The target was neutral endopeptidase from Bradyrhizobium.

Target sequence: MSDPVSTIFEKASVKQGTEMTEAILSIDAFIEGNNQRAPLQIIVFAPERTDQSEYACLVRAPSLLGPDKLIYGIDQEQAKSLAIGFVKRLLKDKRLVDGSGKALKF

Starting antibody Fv, numbered sequentially along each chain: VH: EVKLEESGGGLVQPGGSLKLSCAASGFTFSKYFMSWVRQTPDKRLELVAATRGRGSSAYYPDSVKGRFTISRDRAKNTLYLQMSSLKSEDTAMYYCTRGGVHFGQPFAYWGQGTLVTVSA VL: DIVMTQSQKFMSTSVGDRVTVTCKASQNIHFLLAWYQQKPGQSPKGLIYSADIRHSGVPDRFIGSGSGTDFTLTISNVQSGDLAEYFCQQGYSTPFTFGAGTKLELK

Backbone model:
């Protein structure tokens, strides 16, 4: 099961009373273009149960997305796979480099 | 095979009410984004109600908010749209839709539609 | 609301030609664009999702492309069965909104 990204809501990063779980993906890099490098930070958090029938991963990417997004799945593995797949798709057309300008592959 | 069959459309006067049904089969009903999308006579498409998961969470655009209610009956595998305070602008073909399993796919499957005509 | 603009209401073409339908979003929607085909007398049918991925059963001659604000649907080797109206739709922000449609006519 999947939801459109925009229906995942622009929530505060976590629910009140729920602790943030471990990151399952962390990218700290730069997007390179037109002889400039813009900082890029992306964090995908481990899936959390949101109700009886679904799980969600929080995706934080302030420079690309602004507010945090929730990616839902029917179980933990689907939510994780969809969240990582979303990030891969989001970065498809972008040139990523480290602080020295060396190309990164994701 | 995903199957969506709408019913309940008809002719109604302004201010009236109508309840649409969508019989669903071929998938686990409660796991999918589901919605009602209407097509007006000029062919424009507009989302008018949507729900995710168990149906406790619903979205409505301002054009119908407070007048339309989406709901589910899981035992019957049926999606509903309760429409009230109907206006001539609500005249349209109403489609039941189910989301897909990929990003950007909120209306992956469509029923055949049921016609609602609001006319004095 | 995000406005989706399909600047051509009608497009005329011939069997075997290549035609390109355009769609412009009023703000960045990244890759979250879908295309739908509606043949006369039928309901809309999902054609492309995520800007460039074909729905199951859709022939390879239908090619979606674009990101950000500018998107295209290219139909190569147009067939008589492609006579339909084509709608784009953004899935980035509620309300999800559609373009006004582009009707493809043969001749």
């Amino acid at each position: 099961m999947s939801d459109p990204v925009s229906t995942i809501f622009e929530k505060a990063s976590v629910k009140q009373g729920t602790e943030m779980t471990e990151a399952i993906l962390s990218i700290d890099a730069f997007i390179e273009g037109n002889n400039q490098r813009a900082p890029l930070q992306i964090i995908v958090f481990a899936p959390e149960r949101t109700d009886q029938s679904e799980y969600a991963c929080l995706v934080r990417a302030p420079s690309l997305l602004g507010p945090d997004k929730l990616i839902y799945g029917i179980d933990q593995e689907q939510a994780k796979s969809l969240a990582i797949g979303f990030v891969k798709r989001l970065l498809k057309d972008k040139r990523l480099v480290d602080g020295s300008g060396k190309a990164l592959k994701f | 095979e995903v199957k969506l069959e709408e019913s309940g459309g008809g002719l109604v006067q302004p201010g009236g009410s109508l309840k649409l049904s969508c019989a669903a089969s071929g998938f686990t009903f409660s796991k999918y984004f589901m919605s009602w999308v209407r097509q007006t006579p000029d062919k424009r498409l507009e989302l008018v109600a949507a729900t995710r998961g168990r149906g406790s969470s619903a979205y409505y655009p301002d054009s119908v908010k407070g007048r339309f209610t989406i709901s589910r009956d899981r035992a019957k595998n049926t999606l509903y749209l309760q429409m009230s305070s109907l206006k001539s602008e609500d005249t349209a073909m109403y489609y039941c839709t189910r989301g897909g399993v990929h990003f950007g796919q909120p209306f992956a499957y469509w029923g055949q539609g049921t016609l609602v005509t609001v006319s004095a | 609301d995000i406005v989706m603009t399909q600047s051509q209401k009608f497009m005329s073409t011939s069997v075997g030609d290549r035609v390109t339908v355009t769609c412009k979003a009023s703000q960045n929607i990244h890759f979250l664009l879908a295309w739908y085909q509606q043949k006369p007398g039928q309901s809309p049918k999902g054609l492309i999702y995520s800007a460039d991925i074909r729905h199951s059963g859709v022939p390879d001659r239908f090619i979606g492309s674009g990101s950000g604000t500018d998107f295209t649907l290219t139909i190569s080797n147009v067939q008589s069965g492609d006579l339909a109206e084509y709608f784009c739709q953004q899935g980035y922000s509620t309300p999800f909104t559609f373009g006004a449609g582009t009707k493809l006519e043969l001749k």

All structures and effects on binding described here came from computation, not from experiment.

The first variant changed light S to P at position 50, in CDR-L2, where the serine's backbone hydrogen-bonded to target R89. It was predicted to bind far more weakly, and no reliable pose emerged. Proline lacks an amide hydrogen and restricts the backbone, either of which could have disrupted that bond.

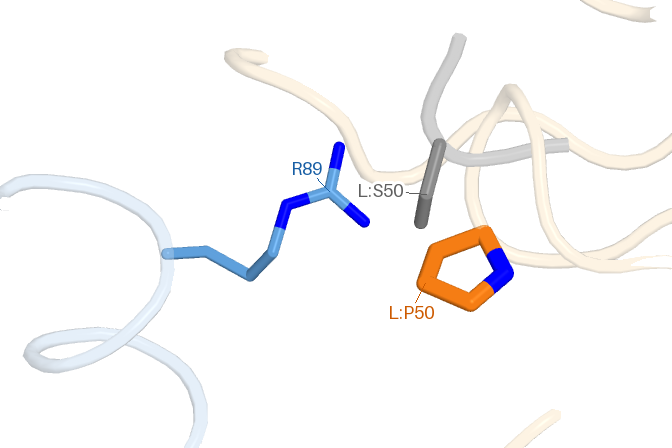
Light S to P at position 50 beside target R89, with the old side chain gray, the new one orange and the target blue. These views use one predicted model apiece and draw its polar contacts as dashes; the text counts only contacts that most of the models share.

The next variant paired heavy R to E at position 52 with light S to N at position 50. The arginine, in CDR-H2, had packed against target D3 and Y72 and formed salt bridges with D3 and E54, while the serine bonded to R89. Predicted affinity was much lower, with no dependable pose. Placing a carboxylate beside two acidic residues was a likely cause, though the asparagine may have contributed.

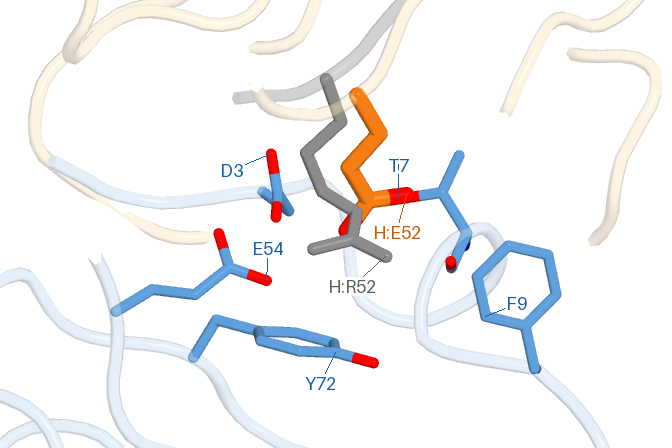
Heavy R to E at position 52, overlaid on the reference pose near target D3, E54 and Y72.

Light F to R at position 31 replaced a CDR-L1 ring that lay against F86, R89 and L90 on a target helix. This was computed to be strongly unfavorable, and the binder's placement became uncertain. Arginine probably suited neither the hydrophobic patch nor the positive charge of R89.

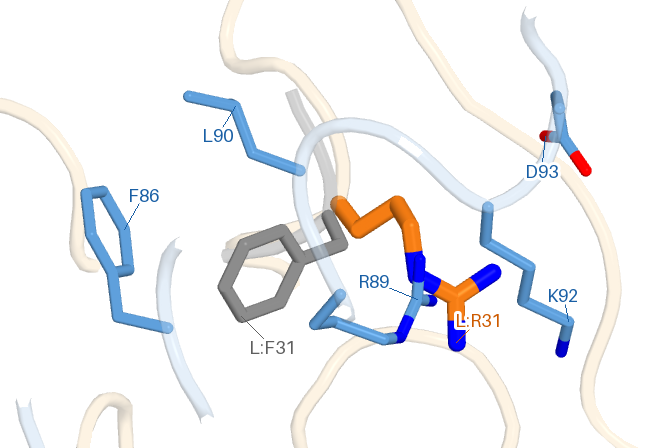
Light F to R at position 31, overlaid on the reference pose near target F86, R89 and L90.

Two heavy changes came together, K to S at position 31 and R to S at position 54. The lysine had rested on target I74, and the arginine had contacted D51 and Q52, hydrogen-bonding to the latter. The variant was predicted to bind more tightly and became the reference. Heavy S31 only grazed target V5, but heavy S54 hydrogen-bonded to D51 and E54. The pose shifted, adding a backbone hydrogen bond from heavy F33 to target S6 and bringing light L32 against target F9. Shorter side chains may have let the binder settle differently.

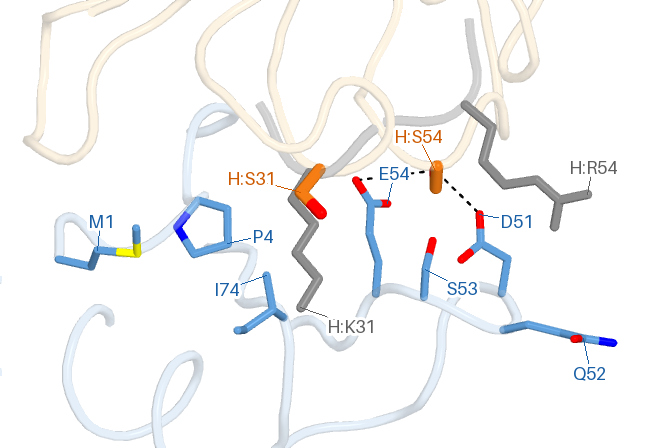
Heavy K to S at position 31 and R to S at position 54, with target D51, Q52, E54 and I74.

In CDR-L3 came light Y to F at position 92. In the shifted pose, the tyrosine had touched target F9 and K69 and hydrogen-bonded to the backbone of L65. Predicted affinity was higher, and the change was carried forward. The phenylalanine packed against L65 and K69 and bonded to K69 through its own backbone. Nonpolar contact with L65 was apparently worth more than a hydrogen bond to it.

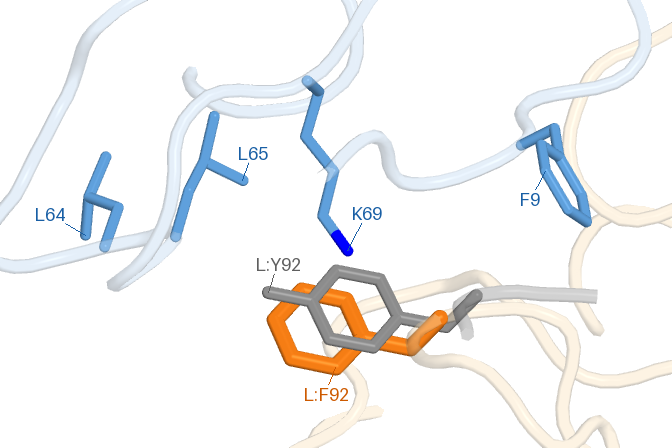
Light Y to F at position 92, with target F9, L65 and K69.

Light F to Q at position 92 then replaced that ring against target L65 and K69 with an amide. The variant was predicted to bind much more weakly. Glutamine kept the backbone bond to K69 and hydrogen-bonded to the L65 backbone, but packed on neither. That loss seemed to outweigh gains elsewhere, including salt bridges from light D52 to target R89 and K92.

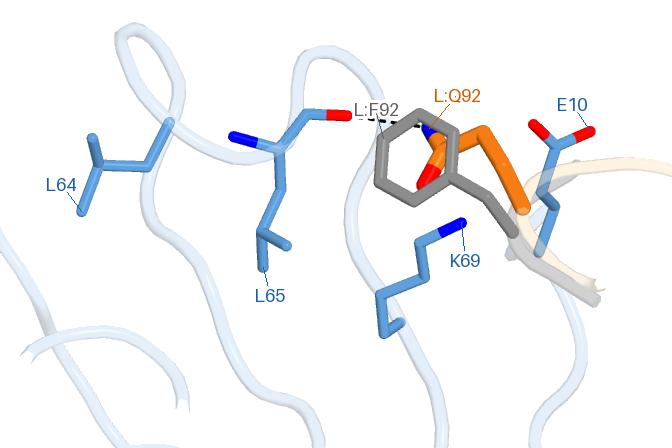
Light F to Q at position 92, with target L64, L65 and K69.

Heavy S to K at position 31 restored the original residue where serine only brushed target D3, V5 and I74. Predicted affinity was essentially unchanged, and the serine stayed. Lysine regained its contact with I74 to no evident benefit, suggesting that the earlier paired gain owed more to heavy position 54.

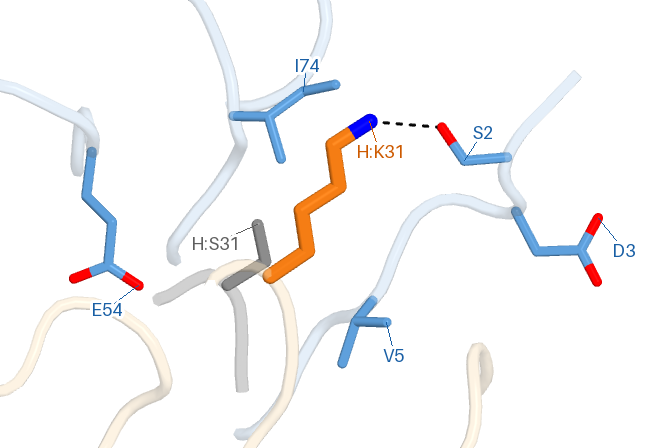
Heavy S to K at position 31, with target D3, V5 and I74.

Heavy Y to K at position 32 was combined with light H to R at position 30. The tyrosine had scarcely reached target P4 and V5, whereas the histidine packed against L64 and L90 and hydrogen-bonded to the L64 backbone. The pair was computed to be unfavorable. The lysine bonded to the P4 backbone, and the arginine to those of L64 and L65, moving its packing from L64 to L65. Confining two charged groups may have cost more than these bonds returned, but neither change was tested alone.

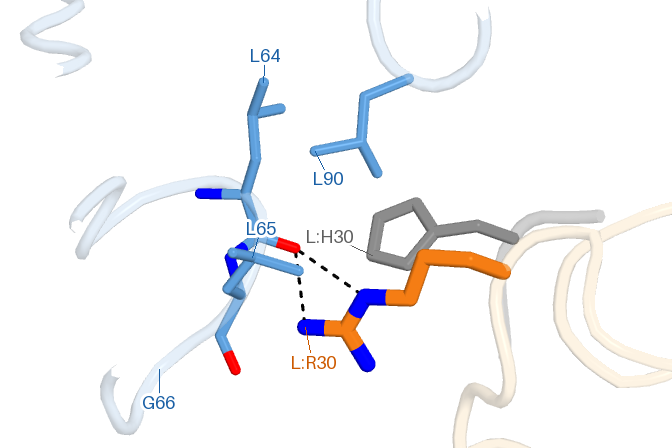
Light H to R at position 30, with target L64, L65 and L90.

Another variant carried heavy F to P at position 33 and light F to Y at position 92. Heavy F33 had no persistent target contact in the reference, while light F92 lay against L65 and K69. Predicted affinity was far lower. Proline touched target D3 and V5, tyrosine traded packing for a bond to the L65 backbone, and the pose moved, separating heavy R52 from target Y72. Tyrosine had already compared poorly here, and proline may have added to the loss by distorting CDR-H1.

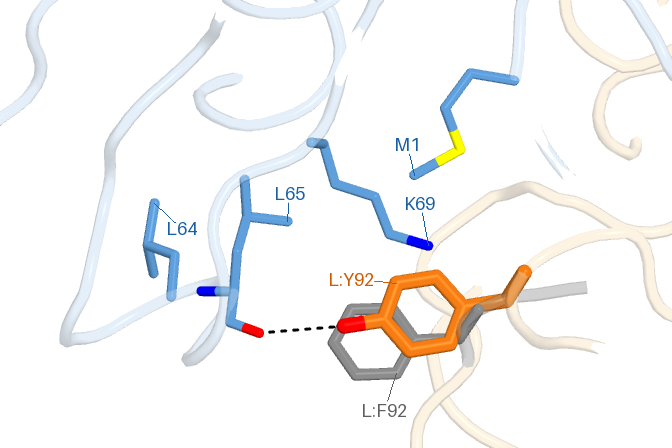
Light F to Y at position 92, with target L64, L65 and K69.

Heavy V to L at position 101 enlarged a CDR-H3 residue resting on target P4. The change was computed to be about neutral and was not kept. Leucine reached D3 as well as P4, but extra hydrocarbon beside an aspartate presumably offered little.

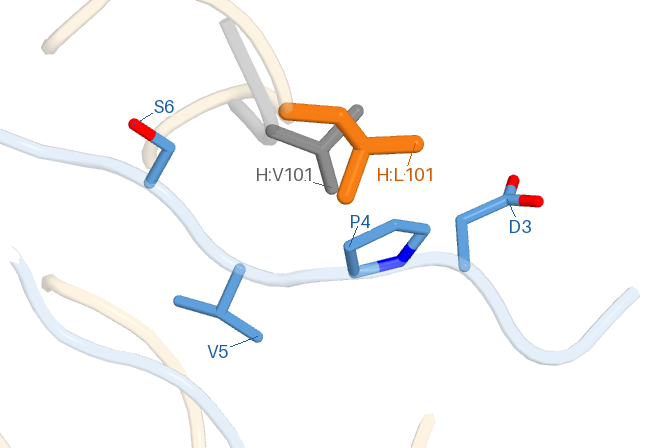
Heavy V to L at position 101, with target D3 and P4.

Heavy G to H at position 99 accompanied light H to L at position 30. The glycine had made no lasting contact, and the light histidine had engaged target L64 and L90. This variant was predicted to bind more weakly. Heavy H99 met target I8, but the leucine lost the L64 hydrogen bond and only skimmed L64, L65 and L90. As the pose shifted, heavy R52 left target Y72 for a salt bridge with D51, and light F92 left L65. Either the added bulk or the missing bond could have been responsible.

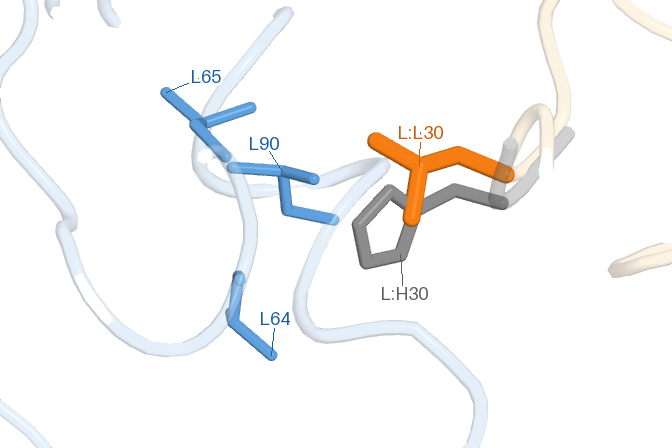
Light H to L at position 30, with target L64, L65 and L90.

Light H to Q at position 30 was tried alone, again replacing the ring that touched target L90 and both packed and bonded with L64. Predicted affinity was higher, making this the reference. Glutamine preserved those contacts and added a hydrogen bond to target K94, while light D52 gained a salt bridge with R89. A flexible, neutral amide probably suited a site bounded by leucines, exposed backbone and a lysine.

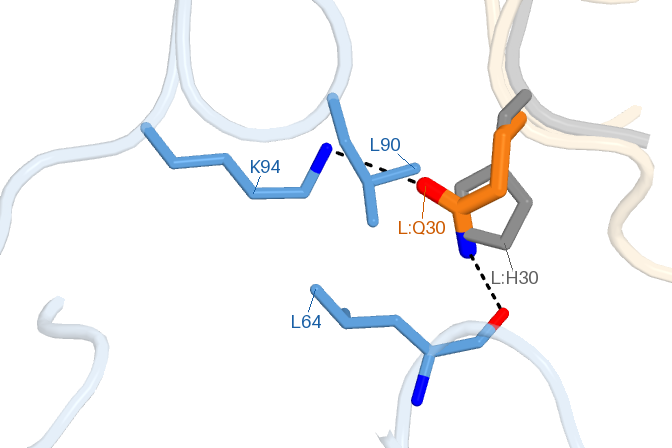
Light H to Q at position 30, with target L64, L90 and K94.

Light F to R at position 92 exchanged the ring on target L65, whose backbone bonded to K69, for a positive side chain. The result was computed to be highly unfavorable. Arginine bonded to the backbones of L65 and P67 but sat close to the like charge of K69. The pose shifted, and light Q30 lost its L64 packing and K94 bond. Repulsion probably compounded the loss of the ring.

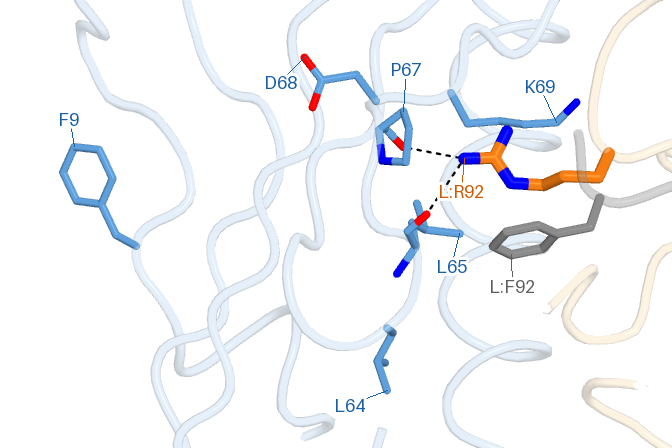
Light F to R at position 92, with target L65, P67 and K69.

Two light changes, F to M at position 31 and F to D at position 92, removed the rings lying against target F86, R89 and L90 and against L65, respectively. The variant was predicted to bind far more weakly. Methionine kept F86 and R89 but missed L90, aspartate formed a salt bridge with K69 but left L65, and light Q30 again lost its K94 bond. The charge pair apparently could not repay the lost packing, though the two changes were not separated.

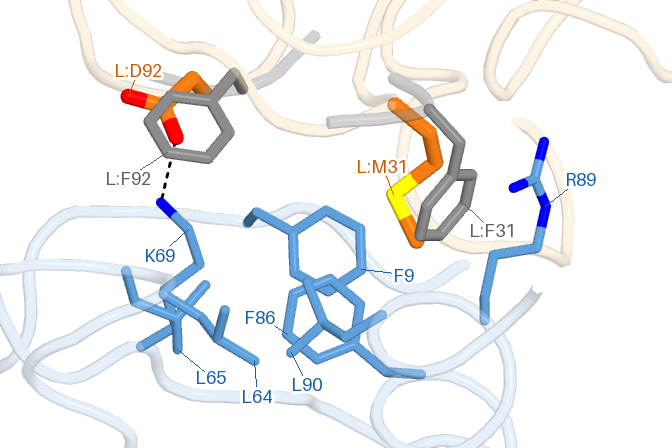
Light F to M at position 31 and F to D at position 92, with target L65, K69, F86, R89 and L90.

Light F to D at position 31 put a small acid in place of the ring on target F86, R89 and L90. Predicted affinity was much lower, and no convincing pose was found. Since arginine had also fared badly here, the site probably needed a broad nonpolar surface more than either charge.

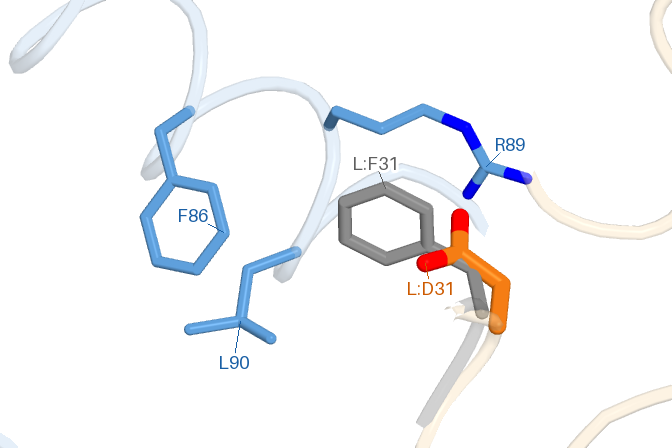
Light F to D at position 31, overlaid on the reference pose near target F86, R89 and L90.

The best design carried heavy K to S at position 31 and R to S at position 54, with light H to Q at position 30 and Y to F at position 92. It had a confidently modelled interface and was predicted to bind far more tightly than the start.

Final sequence: VH: EVKLEESGGGLVQPGGSLKLSCAASGFTFSSYFMSWVRQTPDKRLELVAATRGSGSSAYYPDSVKGRFTISRDRAKNTLYLQMSSLKSEDTAMYYCTRGGVHFGQPFAYWGQGTLVTVSA VL: DIVMTQSQKFMSTSVGDRVTVTCKASQNIQFLLAWYQQKPGQSPKGLIYSADIRHSGVPDRFIGSGSGTDFTLTISNVQSGDLAEYFCQQGFSTPFTFGAGTKLELK

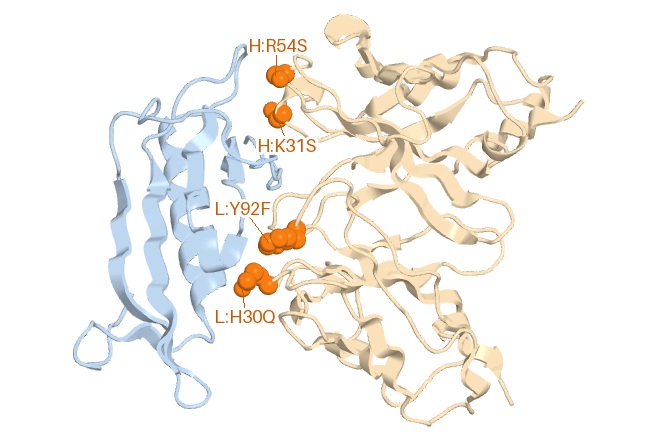
The final complex, with the target pale blue, the binder pale orange and side chains that differ from the start as orange spheres.

For this target, the predictions favored phenylalanine at light 31, against target F86, R89 and L90, and at light 92, against L65. Heavy F103, never varied, also covered target I71, G85 and F86. Around those rings, they favored glutamine at light 30, reaching target L64 and K94, and probably a small polar residue at heavy 54. Arginine at heavy 52, beside target E54 and Y72, appeared worth keeping, although it was only changed in a pair. Heavy 31 and 101 tolerated the alternatives tried. The predictions argued against proline at light 50 and against trading the light 31 or 92 rings for polar or charged side chains, even where those offered a new hydrogen bond or salt bridge.